# A nanobody against ribosomal protein bL21

The target is bL21, a protein of the bacterial large ribosomal subunit: MYAVIGLNGHQYIVTEGDSITVDSLDVEEGKKLEIKEVLSIFDEKGESVTVGAPYLTKASVVCDVVAHQKGDKIRITKFKRKNRYERTIGFRPQQTVLHIKKINA

The starting binder is a nanobody of 119 residues: QVKLQESGGGLVQPGGSLRLSCASSVPNFFTYVMGWYRQAPGKQRELVAGISVLGDTKYADSVKGRFTISRDDAKNTVFLQMNSLTTEDTAVYYCNAYQIVDGRRPDYWGQGTQVTVSS

The two are predicted to dock like this:
Amino acid sequence: MYAVIGLNGHQYIVTEGDSITVDSLDVEEGKKLEIKEVLSIFDEKGESVTVGAPYLTKASVVCDVVAHQKGDKIRITKFKRKNRYERTIGFRPQQTVLHIKKINA
Amino acid sequence: QVKLQESGGGLVQPGGSLRLSCASSVPNFFTYVMGWYRQAPGKQRELVAGISVLGDTKYADSVKGRFTISRDDAKNTVFLQMNSLTTEDTAVYYCNAYQIVDGRRPDYWGQGTQVTVSS
């Protein structure tokens, strides 16, 4: 069983047992998070599809918060028109790792 | 240089046992879903067993009750204990690690280890 969930302005297709890395959440490691923004539920064969308008109000996805981490370094290059020089800044986005525990349909 | 390296394959008689190991150098191993896949000659690669980051397991129907997947996050290693082997278990066994990041599913595969079950 698969669910399409919304989180932090992004959408994810998930099944039970998946590990997903998302933009950081203010939830303590080891705690559970219930995601109620469920856009659709479908089976592995695509024979049973339920789509929300916009959300399935009786559906949810239970996650465990596994870890908080910094992501891969992203290089940002800036140009200043007046000086015509190049500046590169390293940036590592804050991330949360979630374990998909249960899809409640 | 990320590597998955399988070991423990070999020749075994029907009814015998083998224990496969997969040593990993993936960064933050504990955040990867680990799995064992197999491919017999002329067949498609199939999932044998998977283990989540929190230790939840799943198995192919053909191996339930005979095979056990486990992980040791301190040693960056995943194992497959294979009991009551039959000739139909003969295949190359591959270790896999994956996670989902930014709508992508980066994954890693080992080179495989041969398991042969023969009289």
């Amino acid at each position: 069983m698969y669910a399409v969930i919304g989180l932090n302005g992004h959408q994810y297709i998930v099944t039970e047992g998946d590990s997903i890395t998302v933009d950081s959440l203010d939830v303590e490691e080891g705690k559970k998070l219930e995601i109620k923004e469920v856009l659709s539920i479908f089976d592995e064969k695509g024979e049973s599809v339920t789509v929300g308008a916009p959300y399935l109000t009786k559906a949810s996805v239970v996650c465990d918060v596994v870890a908080h981490q910094k992501g891969d370094k992203i290089r940002i290059t800036k140009f200043k028109r007046k000086n015509r020089y190049e500046r590169t800044i390293g940036f590592r986005p804050q991330q949360t790792v979630l374990h998909i525990k249960k899809i409640n349909a | 240089q990320v590597k998955l390296q399988e070991s423990g394959g070999g020749l075994v008689q029907p009814g015998g046992s083998l224990r496969l190991s997969c040593a990993s150098s993936v960064p933050n191993f504990f955040t990867y879903v680990m799995g064992w896949y197999r491919q017999a000659p002329g067949k498609q690669r199939e999932l044998v067993a998977g283990i989540s980051v929190l230790g939840d397991t799943k198995y192919a129907d053909s191996v339930k009750g005979r095979f056990t997947i486990s992980r040791d996050d301190a040693k960056n290693t995943v194992f497959l204990q294979m009991n009551s082997l039959t000739t139909e278990d003969t295949a190359v066994y591959y270790c896999n690690a994956y996670q989902i990041v930014d709508g992508r599913r980066p994954d890693y595969w080992g080179q495989g280890t041969q398991v042969t079950v023969s009289s």

Residues are numbered sequentially along each chain, without an antibody numbering scheme. Every structure and binding effect described here comes from computation rather than experiment.

The site lies mostly on the target's β-strands. In the starting model, binder I100 in CDR3 forms backbone-to-backbone hydrogen bonds with target S19 and T21, while binder Y98 hydrogen-bonds to target D18. CDR2 gathers around target H99 and K101, and CDR1 reaches target S19, V66, A67 and V97.

All substitutions are in the binder. Each variant is built from and compared with the parent sequence, meaning the best design so far.

## The CDR3 strand and the CDR2 loop

Would the I100→T variant outcompete the parent sequence for the target? No, it is predicted to lose by a wide margin. Besides pairing its backbone, binder I100 rests against target D18 and I20. Threonine keeps the branch at the β-carbon but is smaller and more polar. Lost nonpolar contact may matter in this sequence, although the variant yields no reliable complex in which to check.

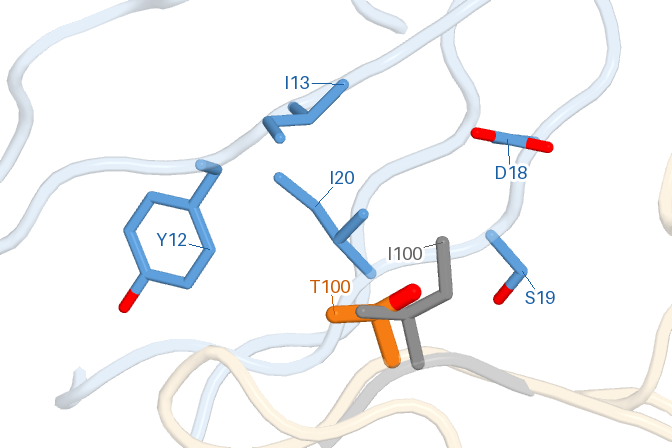
Binder I100→T near target D18, S19 and I20, with the old side chain gray, the new one orange and target residues blue. Here and below, any dashes link polar atoms that lie close in one sampled model; the text follows the consensus of the predictions, so the two can differ.

Does I100→L strengthen the binder's hold? No, predicted binding gets much weaker, and no dependable pose emerges. Leucine matches isoleucine in size and hydrophobicity but branches one carbon farther out. Since β-branched residues favor extended backbones, leucine may support the pairing with target S19 and T21 less well.

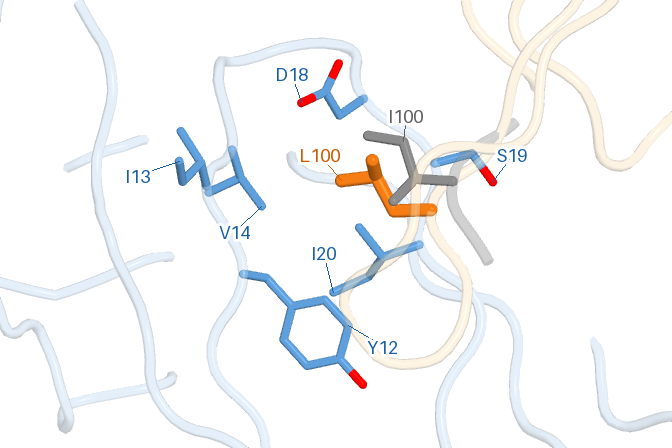
Binder I100→L beside target Y12, D18, S19 and I20.

Does D56→G give a stronger binder, a weaker one, or no change? A much weaker one, by prediction. Binder D56 forms a salt bridge with target K101. Glycine removes the charge and makes the backbone more flexible, and either effect could explain why the variant cannot be placed reliably.

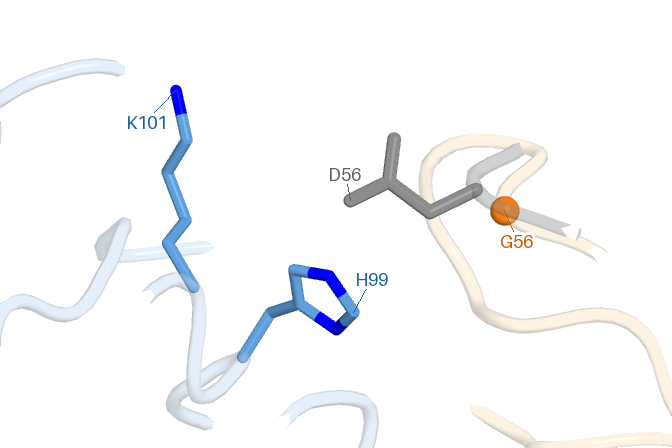
Binder D56→G with target H99 and K101.

Would V53→P outcompete the parent sequence? No, it is expected to fall far behind. Binder V53 lies against target H99. Proline is also nonpolar, but its ring restricts the backbone and removes an amide hydrogen. A distorted CDR2 is a plausible reason that no convincing complex forms in the model.

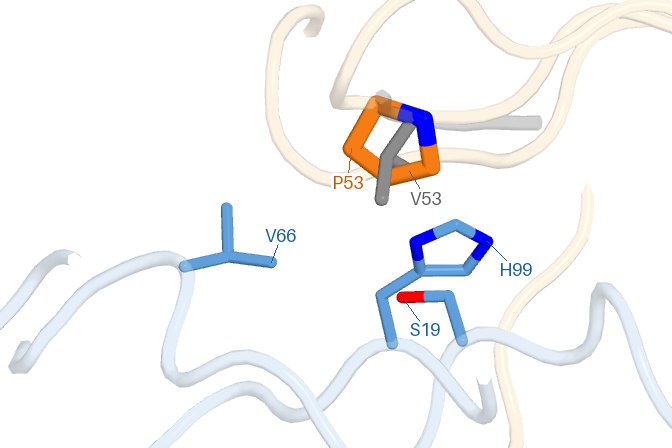
Binder V53→P among target S19, V66 and H99.

Does I100→W tighten the interaction? No, computed binding weakens sharply, with no settled pose. Tryptophan puts a large, rigid double ring where isoleucine meets target D18 and I20. That bulk may keep the two backbones from coming close enough to pair.

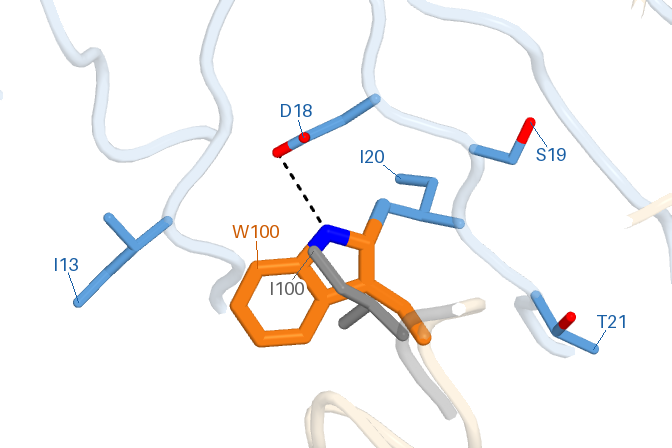
Binder I100→W beside target I13, D18, S19, I20 and T21.

## Around target H99 and the neighboring strands

Where does L54→I belong: stronger, weaker or unchanged? Stronger, according to the prediction. Binder L54 touches target D64 and H99, whereas isoleucine keeps only the H99 contact, so the contacts do not explain the gain. The earlier branch may suit the shape of the loop while preserving a nonpolar surface against the histidine ring. I54 joins the parent sequence.

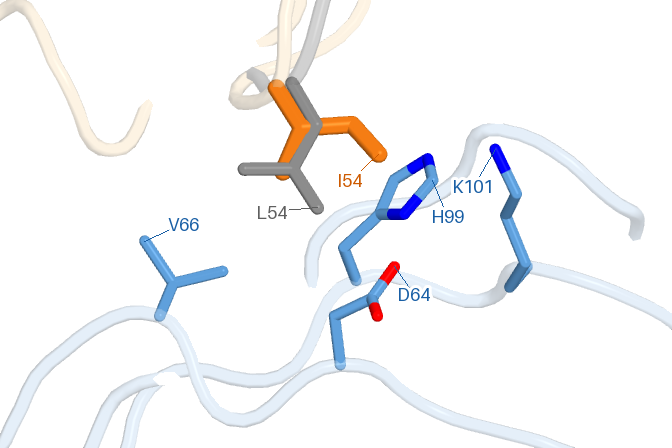
Binder L54→I near target D64, V66, H99 and K101.

Would S52→N compete better than the parent sequence? No, it is predicted to lose heavily, and its position on the target is uncertain. Binder S52 hydrogen-bonds to target H99. Asparagine can also form hydrogen bonds, but its larger amide may not fit where the short serine does.

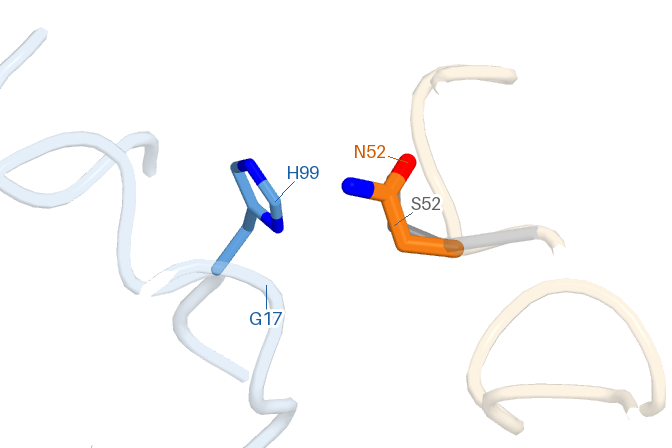
Binder S52→N with target G17 and H99.

Does T31→D strengthen the hold on the target? No, modelled binding is far weaker, with no trustworthy pose. Binder T31 makes a backbone hydrogen bond to target S19 and leans on target V97. Aspartate would bring a charge against that nonpolar valine, probably giving up water without finding a compensating partner.

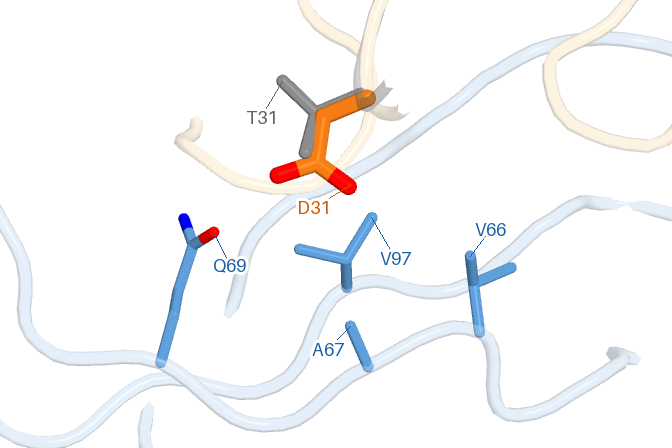
Binder T31→D laid onto the earlier design's pose, near target V66, A67, Q69 and V97.

Is I100→W stronger, weaker or unchanged now that the parent sequence carries I54? It is again predicted to be much weaker, without a reliable complex. Binder I100 still sits against target D18 and I20, and the CDR2 substitution apparently makes no extra room for tryptophan there.

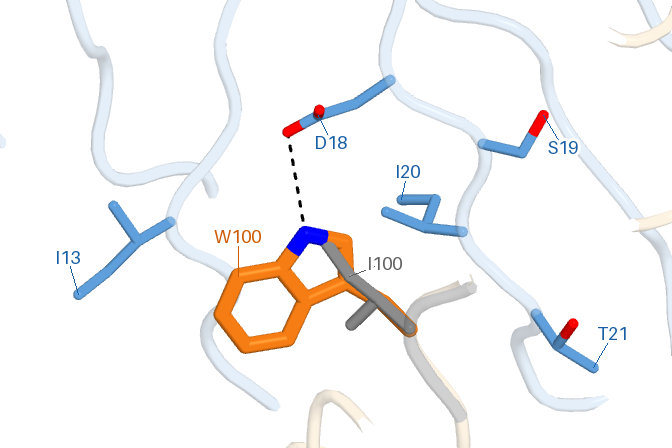
Binder I100→W in the I54 background, beside target D18, S19, I20 and T21.

Would S52→Q outcompete the parent sequence? No, the prediction puts it far behind and finds no clear binding arrangement. Glutamine replaces the serine that bonds to target H99 with an amide one carbon longer than asparagine. The similar outcome for both amides suggests that space is limited here.

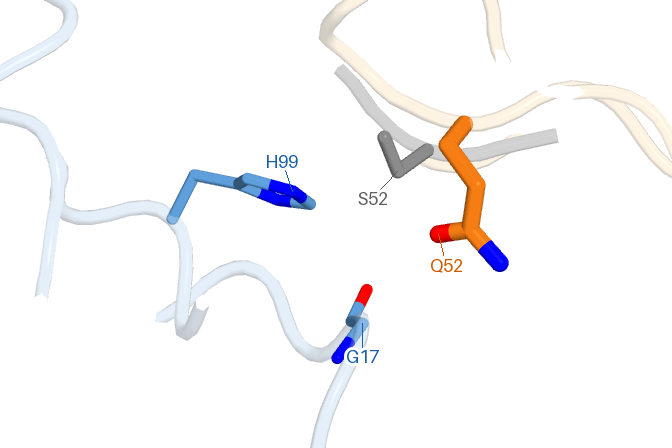
Binder S52→Q with target G17 and H99.

Does I54→H improve the binder's grip? No, predicted binding drops steeply, leaving no credible pose. Binder I54 offers target H99 a branched hydrocarbon surface. Two histidines can stack, but a flat, polar ring seems a poor replacement for that surface at this position.

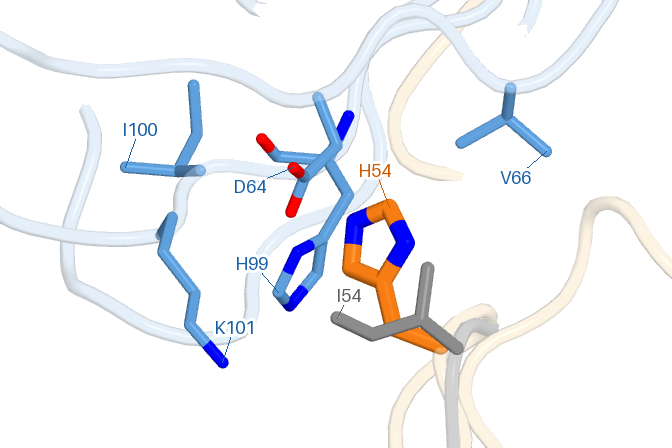
Binder I54→H laid onto the earlier design's pose, near target D64, V66, H99 and K101.

## The strand edge and its flanks

Do T31→A and I100→T together make a stronger binder, a weaker one, or no difference? A stronger one, by prediction. Binder A31 keeps both the backbone hydrogen bond to target S19 and the contact with target V97. Binder T100 still pairs with target S19 and T21 and touches target I20, but no longer rests on target D18.

Elsewhere, binder D102 gains a hydrogen bond to target Q95 while approaching the like-charged target D72, and binder S52 loses its bond to target H99. These shifts suggest that the binder settles slightly differently. Neither substitution can take the credit alone. I100→T fared badly in the starting sequence, so its effect appears to depend on A31, I54 or both. A31 and T100 enter the parent sequence.

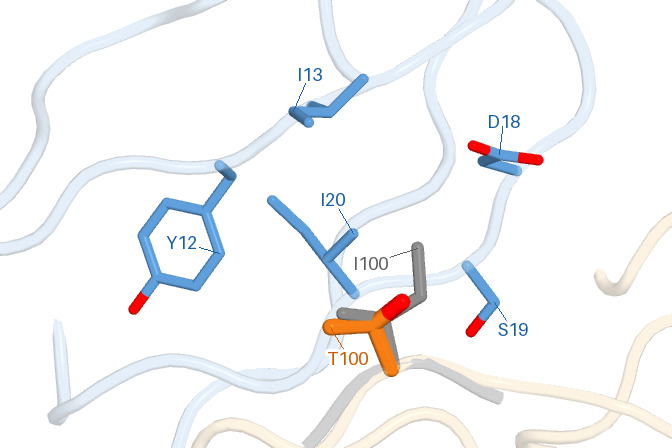
Binder I100→T, from the variant that also carries T31→A, near target D18, S19 and I20.

Would I54→T with Y98→K outcompete the parent sequence? No, the pair is expected to lose badly and has no dependable pose. Threonine offers target H99 less nonpolar surface than isoleucine does. Binder Y98 both lies against and hydrogen-bonds to target D18; lysine could pair with that acid but lacks the ring. Either substitution, or both, could be responsible.

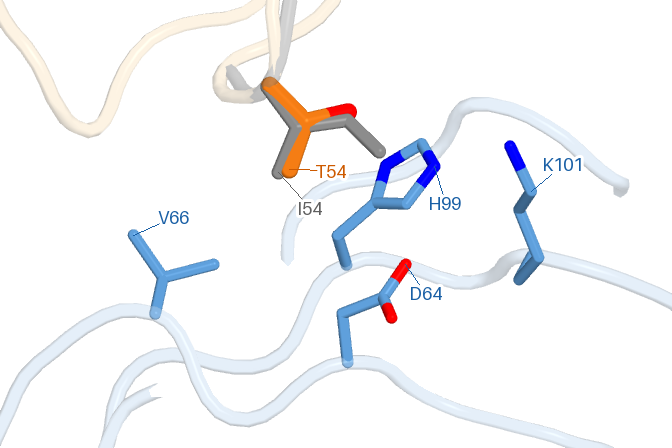
Binder I54→T, from the variant that also carries Y98→K, laid onto the earlier design's pose near target D64, V66, H99 and K101.

Do S52→F and D56→F together strengthen binding? No, computed binding is much weaker, and the placement is unresolved. Binder S52 now only grazes target G17 and H99, but that need not leave room for a phenyl ring. The other phenylalanine removes the charge that pairs with target K101. Crowding and the lost salt bridge are both plausible causes, and this variant cannot separate them.

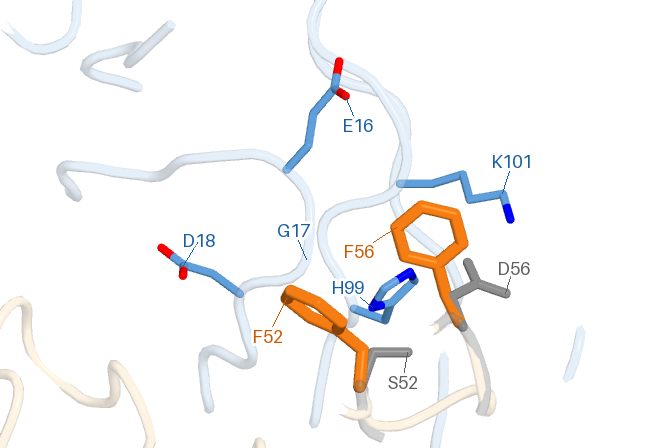
Binder S52→F and D56→F laid onto the earlier design's pose, near target G17, H99 and K101.

Is T100→V stronger, weaker or unchanged? It is predicted to be weaker, though the drop is less severe. Valine has nearly the shape of threonine and keeps the pairing with target S19 and T21 and the contact with target I20. The contacts therefore do not explain the loss. In this background, the hydroxyl may simply suit the partly polar surroundings better than a methyl group.

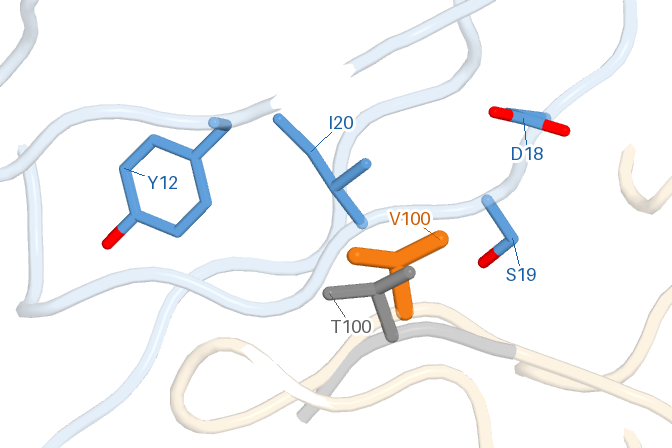
Binder T100→V beside target Y12, D18, S19 and I20.

Would F30→M outcompete the parent sequence? Yes, it is predicted to come out ahead. Binder F30 rests on target A67, whereas methionine only brushes target A67, Q69 and V97. Meanwhile, binder N28 gains a hydrogen bond to target Q69, and binder I54 comes into contact with target D64. The slimmer, flexible side chain may help by letting other residues settle against the target. M30 is carried forward.

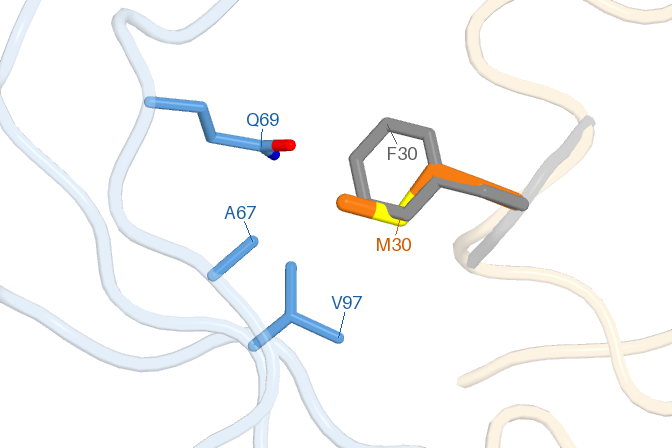
Binder F30→M near target A67, Q69 and V97.

## The assembled interface

The best design carries F30→M, T31→A, L54→I and I100→T. It is predicted to bind far better than the starting nanobody, and its interface is modelled with confidence.

Its sequence is: QVKLQESGGGLVQPGGSLRLSCASSVPNFMAYVMGWYRQAPGKQRELVAGISVIGDTKYADSVKGRFTISRDDAKNTVFLQMNSLTTEDTAVYYCNAYQTVDGRRPDYWGQGTQVTVSS

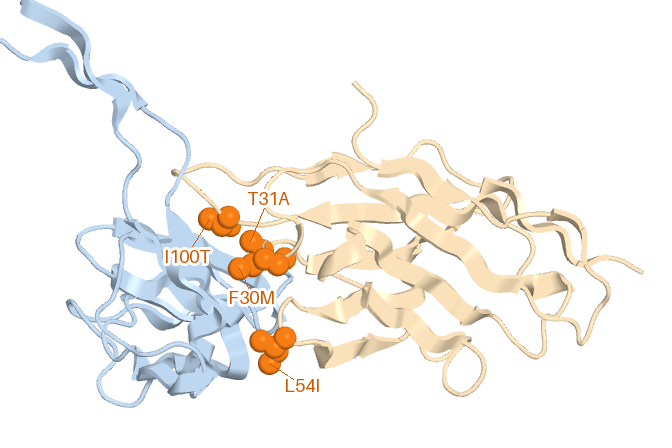
The whole final complex, with the target pale blue, the binder pale orange and the side chains that differ from the start shown as orange spheres.

## What this target wants from a binder

The predictions favor a CDR3 that pairs its backbone with target S19 and T21. Binder position 100 suits a compact, β-branched residue: threonine beats valine once A31 and I54 are present, although isoleucine beats threonine in the starting sequence. Around it, binder Y98 and R105 engage target D18 through a hydrogen bond and a salt bridge, V33 lies against target D18 and S19, and Q99 and V101 meet target T21. These supporting residues were not tested individually.

In CDR2, the models favor branched nonpolar residues against target H99, with valine at binder position 53 and isoleucine at 54. They also favor a small residue at 52 and an aspartate at 56 facing target K101. In CDR1, they favor a small, uncharged residue at binder position 31 beside target V97, and flexible methionine over phenylalanine at 30, with binder N28 reaching target Q69.

The predictions argue against leucine or tryptophan at binder position 100, larger side chains at 52, proline at 53, histidine at 54, aspartate at 31 and loss of the acid at 56. Overall, they favor modest side chains that preserve the backbone pairing, each judged in the sequence that will carry it.